# Shaping a minibinder for a YD repeat protein

The target is a YD repeat-containing protein from Portibacter, or possibly one domain of it. Its binding site lies mostly on β-strands, where aromatic and aliphatic side chains mix with charged and polar ones.

Target sequence: MKYLPLLLVLFIACQETDKPFLKQEKNQVWSVKEVDGEHTKDQVTFLETYEYDEAGNEIGHLLYSPTGELSGKELAVFDDEYEQPIGTRYYTPEDSLLSYYSLKYDDNGQKTSRWGFDATNDELLRMENFKYDKKGNMIQKDILSADNQLQSSFIFTYDAYGNKTSLNIKDPKGETLLTETYKITKFDDQKRWVENWGWRDDKPYSFRVRELVYEEK

The binder has 67 residues and three helices, and starts as: MSLKELVEKLFEEMFPPGKYNKEELKKKEPKGMALAIVLVDEKLPGVKRKDAEKVAKEVLEEIKKKK

In silico complex, binder last:
């Protein structure tokens, strides 16, 4: 029996190293209309693409108009000695740098803060602080002005599988500005959602559909 | 999407033409302004808060003129 537990560990490790990783998400966001108590998608409101590396870092976020024209892109910046991005840069479609961000992490590798700067004068524009639950889900994002004054808070909830179920946006006094709730109606074979409906203040508001692209390591 | 286009879209959702009278609109304006600025900050990286506030005030005044 001494060698059987070691063989099981080795087999599990080999299987994990061969798993495909999520390389790209292509998201369509639609407005929603309600007819006779039924909600249905209406018009595309915007398109976006997320790109990831093999370690699961977001390396690109591309924003598009409803007609598919690039409107902006945010690209990761790495230091040679780190596996996680040390910052990001936000560009116009014409590759003009508008702003840049620095990122900080906790000992568990979770992003704890993001500081945004104006690219023309290096002025601090805002600070963002993040909080997580024990499962690693982001449960709170605080937006602060450059002089460290709270401007808004984003409060998130999740189901048992780590899928977002609600968003509450609060002002500095803790009063609700916006509530959204979400319902997933379709998953892919990897158990990631691909169709997701949103309600804003209890009214049907958005439909998100995404194409997930996986790549072998 | 431009800053003005995004703000116009947000306020059209919040303050549909003809839905609110003058007093109702006045009561909802502070929350509507605050929410618009937050959503602009989230959707348009690199936009200064001061510019977002200016555009939001301008669009809101346009809506008030339409009654």

All structures and binding outcomes here come from a model, not from measurement. Each trial changes the working design, the best binder so far, and is judged against it.

## K9D+L39Q

Binder Lys9 in helix 1 grazes target Thr45, while Leu39 in helix 2 brushes target Ile169, Leu178 and Arg200. What happens with aspartate and glutamine in their places?

Computed binding goes down sharply, and the binder has no reliable placement. Either the charge reversal or the lost hydrophobic side chain could be responsible.

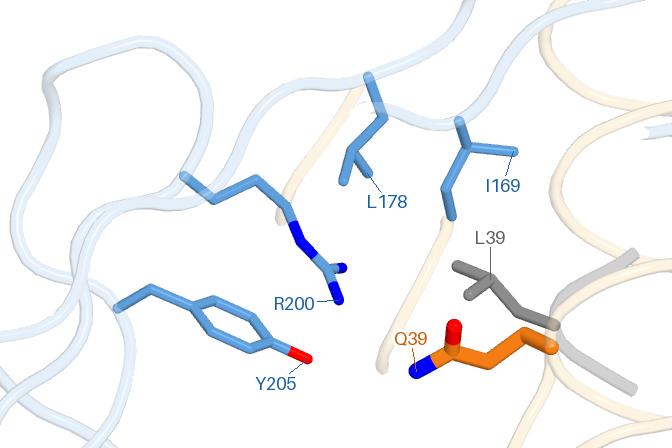
L39Q is shown with the old side chain gray, the new one orange, and target Ile169, Leu178, Arg200 and Tyr205 blue. Here and below, any dashes link polar atoms that lie close in one sampled model; the text follows the consensus of the predictions, so the two can differ.

## K9E+R49Q

Binder Arg49 in helix 3 rests against target Gln151 and hydrogen-bonds to it. How does glutamine fare there, with glutamate replacing Lys9 near target Thr45?

The pair is predicted to bind worse. Its placement is uncertain, so contacts cannot tell us which change matters.

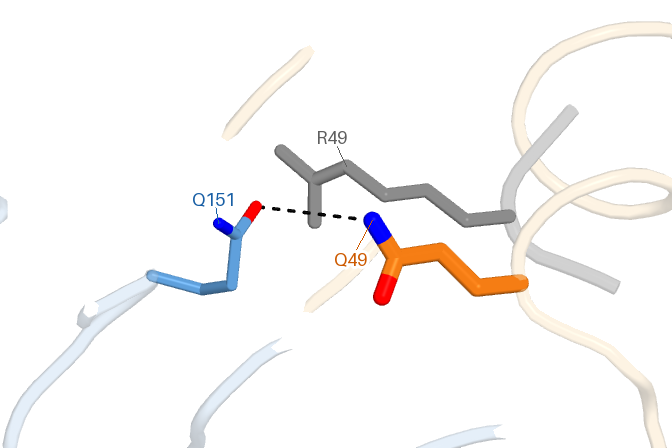
R49Q appears beside target Gln151.

## E42I

Binder Glu42 in helix 2 forms a salt bridge with target Lys141. What if it becomes hydrophobic isoleucine?

The modelled interface deteriorates greatly, leaving no dependable pose. A likely cost is that the target lysine loses its opposite charge.

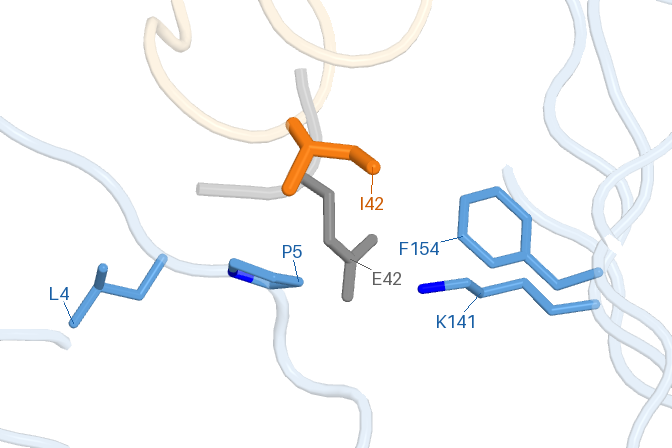
E42I is drawn with target Lys141 and Phe154.

## P45N+R49N

Binder Pro45, in the loop after helix 2, lies against target Tyr90, and Arg49 meets target Gln151. What does asparagine do at both positions?

This variant is far inferior by the score and cannot be placed with confidence. Losing proline's rigidity or arginine's reach may contribute.

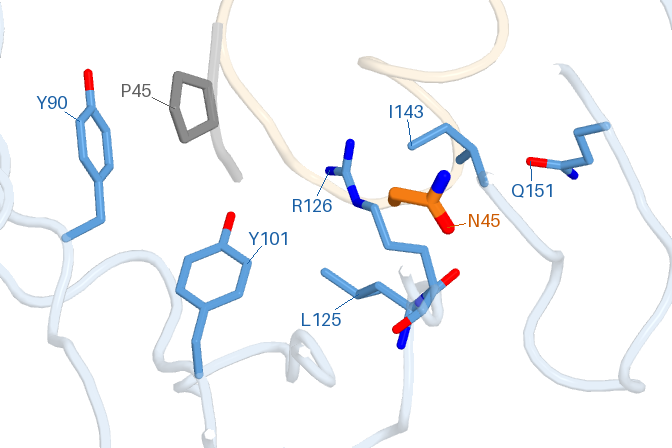
P45N is laid onto the earlier pose, near target Tyr90, Tyr101 and Arg126.

## E42Q

Glutamine has nearly the shape of binder Glu42, the partner of target Lys141, but no charge. How does that exchange turn out?

Computed binding goes down, with no trustworthy pose. Taken with isoleucine, this suggests that the negative charge itself matters.

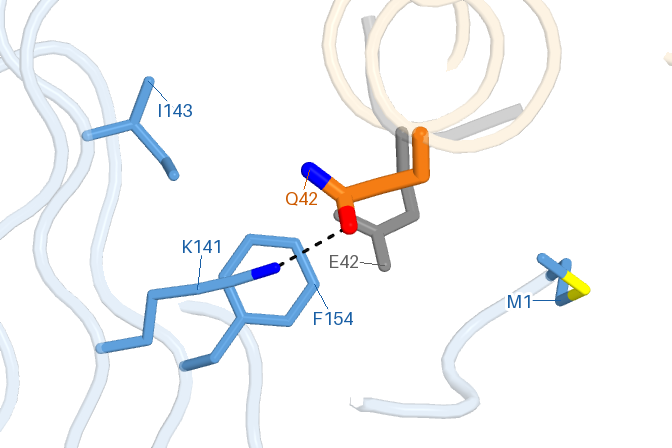
E42Q sits near target Lys141, Ile143 and Phe154.

## V38M

Binder Val38 in helix 2 nestles against target Ser152, Phe154 and Ile169. What comes of a longer, flexible methionine?

The design is predicted to bind far worse. Crowding against the strands is plausible, although there is no reliable pose to show it.

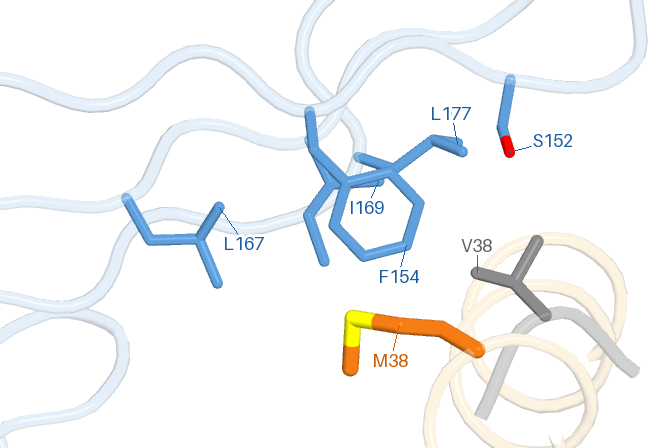
V38M faces target Ser152, Phe154 and Ile169.

## E13R

Binder Glu13 in helix 1 makes a salt bridge with target Arg200, and both touches and hydrogen-bonds to target Tyr205. What follows if it becomes arginine?

Computed binding goes down steeply, and the placement becomes uncertain. An attraction to the target arginine has probably turned into repulsion.

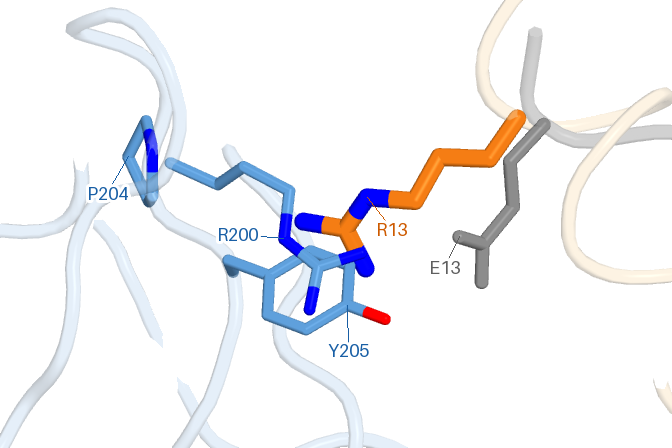
E13R is overlaid on the earlier pose beside target Arg200, Pro204 and Tyr205.

## V38A

Return to binder Val38, against target Ser152, Phe154 and Ile169. What does shortening it to alanine do?

The modelled interface improves, and V38A joins the working design. Of those partners, Ala38 keeps only Phe154. Elsewhere, binder Leu35 gains contact with target Leu177, and binder Asp41 with target Ile143, while a backbone hydrogen bond to target Arg126 passes from binder Asp41 to Val47. A small side chain may let the helix settle more comfortably, which also fits the methionine result.

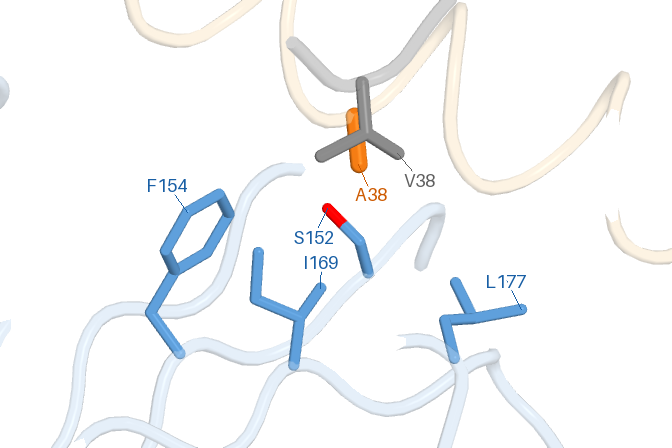
V38A is shown with target Ser152, Phe154, Ile169 and Leu177.

## D41P

Binder Asp41, late in helix 2, now forms a salt bridge with target Arg126 and touches target Ile143. How does proline compare?

It is far inferior by the score. Pro41 rests on target Arg126, but the salt bridge and binder Val47's backbone bond disappear. Binder Glu42 and Lys43 also approach like charges, target Glu128 and Arg208 respectively. Proline lacks a backbone amide hydrogen and may distort the helix end.

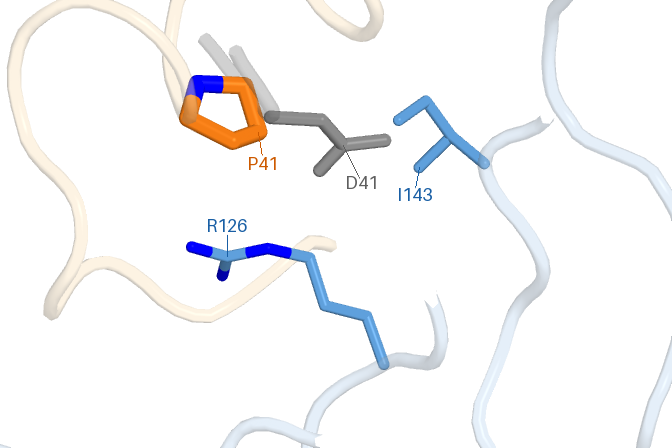
D41P appears with target Arg126 and Ile143.

## D41T

And what if binder Asp41, with those same ties to target Arg126 and Ile143, becomes threonine?

Computed binding goes up, so D41T is carried forward. Thr41 only grazes target Arg126, and the binder shifts: its Leu39 meets target Ile169, its Pro45 trades target Tyr101 for Leu63, and its Val47 loses the backbone bond. The salt bridge appears dispensable, and the gain may come from the new seating.

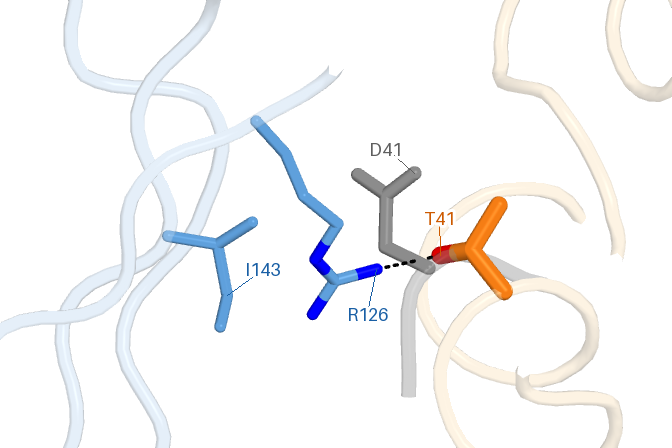
D41T is drawn beside target Arg126 and Ile143.

## K31W+R49K

Binder Lys31 in helix 2 leans on target Leu177, while Arg49 hydrogen-bonds to target Gln151. What do tryptophan at 31 and lysine at 49 bring?

The modelled interface deteriorates markedly. Trp31 touches target Leu177 and hydrogen-bonds to its backbone, while Lys49 touches target Gln151 without a hydrogen bond. Binder Val47 regains its backbone bond, but the contacts with target Ile169 and Leu63 vanish. The bulky ring may disturb the helix's fit, though this trial cannot separate the changes.

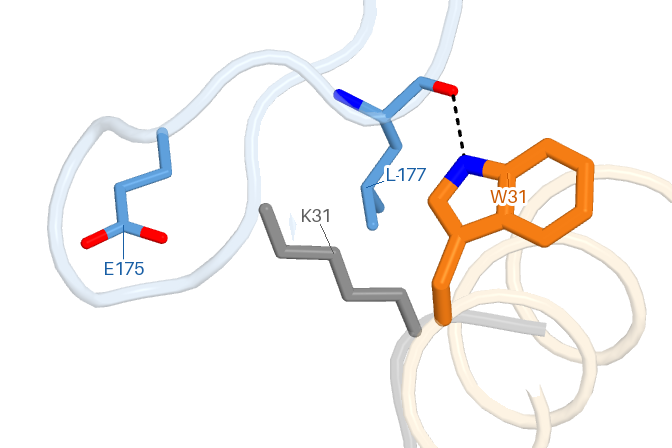
K31W lies near target Glu175 and Leu177.

## E42A+G46D

Binder Glu42 pairs with target Lys141 and touches target Phe154; the binder's loop residue Gly46 skims target Tyr90, Ser99 and Tyr101. How do alanine at 42 and aspartate at 46 fare?

Together they are predicted to bind worse. In a shifted pose, Ala42 retains target Phe154, Asp46 meets target Tyr90 and Leu98, and the loop gains backbone bonds to target Arg126. The missing salt bridge plausibly outweighs these additions.

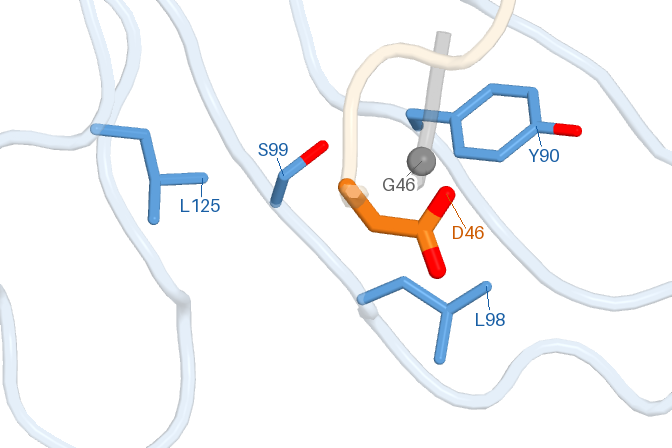
G46D is shown among target Tyr90, Leu98, Ser99 and Leu125.

## K9G+K31R

Binder Lys9 scarcely reaches target Thr45, and Lys31 rests on target Leu177. What if they become glycine and arginine?

Computed binding goes down. Arg31 keeps the leucine contact, while Gly9 has no lasting partner. Glycine may loosen helix 1, but an effect of arginine cannot be excluded.

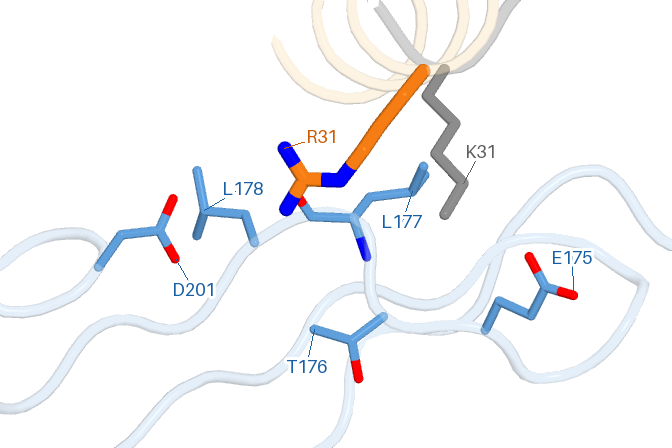
K31R appears with target Glu175, Leu177 and Asp201.

## T41M+G46Y

Binder Thr41 lightly touches target Arg126, as Gly46 does target Tyr90, Ser99 and Tyr101. What happens with methionine at 41 and tyrosine at 46?

The pair is superior by the score, and both enter the working design. Met41 lies along target Arg126 and makes a backbone hydrogen bond to it, and binder Leu44 and Val47 gain such bonds too. Tyr46 rests against target Tyr90 and Leu98, and binder Pro45 returns from target Leu63 to Tyr101. The larger side chains may together steady the loop, though neither can be credited alone.

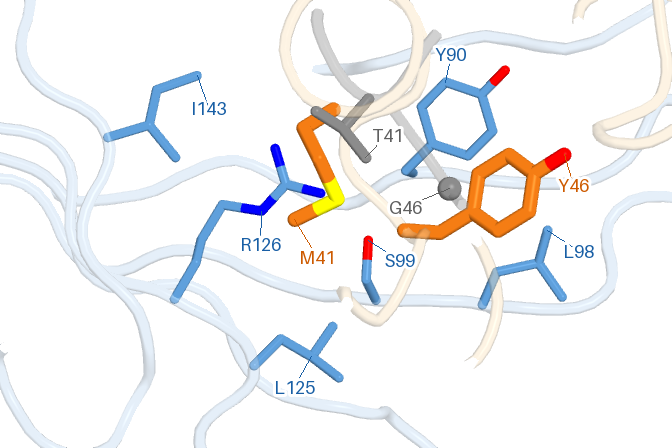
T41M+G46Y is drawn with target Tyr90, Leu98, Arg126 and Ile143.

## E42M+V47I

Binder Glu42 still engages target Lys141 and Phe154, and Val47 in the binder's loop has its backbone bond to target Arg126. Where do methionine at 42 and isoleucine at 47 lead?

The variant is predicted to bind much worse. Ile47 preserves the bond and Met42 still touches target Phe154, leaving the lost salt bridge as the likeliest cause.

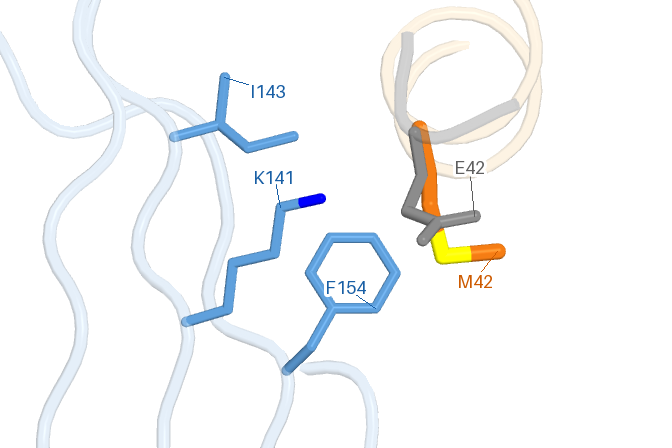
E42M sits beside target Lys141, Ile143 and Phe154.

## R49K

Binder Arg49 touches and hydrogen-bonds to target Gln151. What does lysine do here on its own?

Computed binding is essentially unchanged, and the working design keeps arginine. Lys49 maintains both interactions and also meets target Ser145. Either long, positive side chain seems to serve, which points toward tryptophan as the trouble in K31W+R49K, although the working design has since changed.

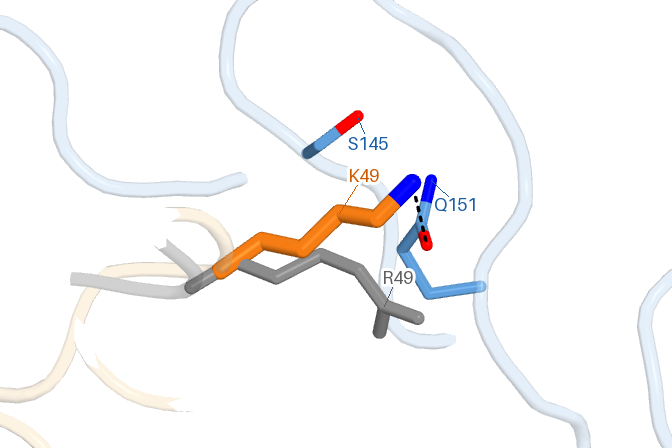
R49K is shown with target Ser145 and Gln151.

## K9L+Y46M

Binder Lys9 now rests on target Thr45, and Tyr46 on target Tyr90 and Leu98. How do leucine and methionine compare?

The modelled interface deteriorates severely. Leu9 has no steady partner, Met46 keeps only target Tyr90, and binder Leu44 loses its backbone bond to target Arg126. A flat ring may support the loop better, but losing the lysine could also matter.

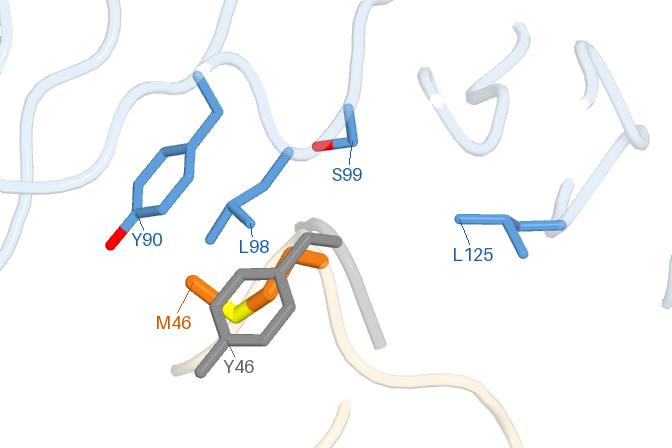
Y46M appears among target Tyr90, Leu98, Ser99 and Leu125.

## K31I

Binder Lys31 lies against hydrophobic target Leu177. What is the effect of isoleucine there?

It is inferior by the score. Ile31 hardly reaches the leucine, so lysine's longer, flexible chain may span the gap better.

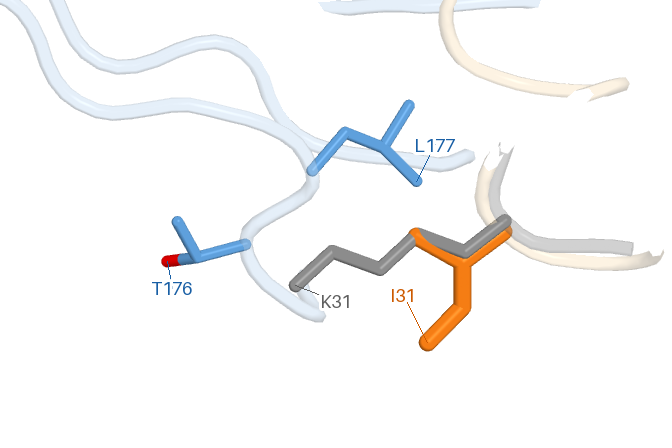
K31I is drawn near target Thr176 and Leu177.

## What the predictions favor

The best design carries V38A+D41M+G46Y relative to the start. It is predicted to bind far better, with a confidently modelled interface.

Final sequence: MSLKELVEKLFEEMFPPGKYNKEELKKKEPKGMALAIALVMEKLPYVKRKDAEKVAKEVLEEIKKKK

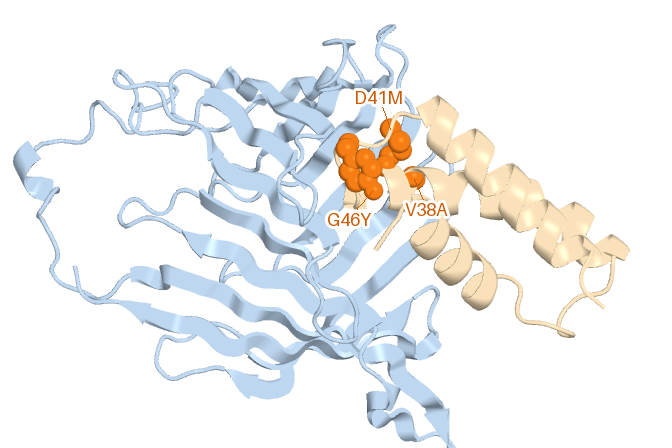
The final complex shows the target in pale blue and the binder in pale orange, with side chains that differ from the start as orange spheres.

The predictions favor glutamates at binder positions 13 and 42, opposite target Arg200 and Lys141. Along helix 2, they favor a small residue at 38, with binder Lys31, Ala34, Leu35 and Leu39 covering the hydrophobic patch of target Ile169, Leu177 and Leu178.

Around the binder's loop, they favor Met41 together with aromatic Tyr46, with backbone bonds to target Arg126 and Pro45 against target Tyr90 and Tyr101. Binder position 49 accepts arginine or lysine opposite target Gln151.

The changes to avoid in the binder are removing the charge at 42, reversing it at 13, adding bulk at 38, and placing proline at 41 or isoleucine at 31. Keeping its Lys9, Leu39 and Pro45 also looks prudent, although their replacements lower computed binding in paired changes that leave their separate roles uncertain.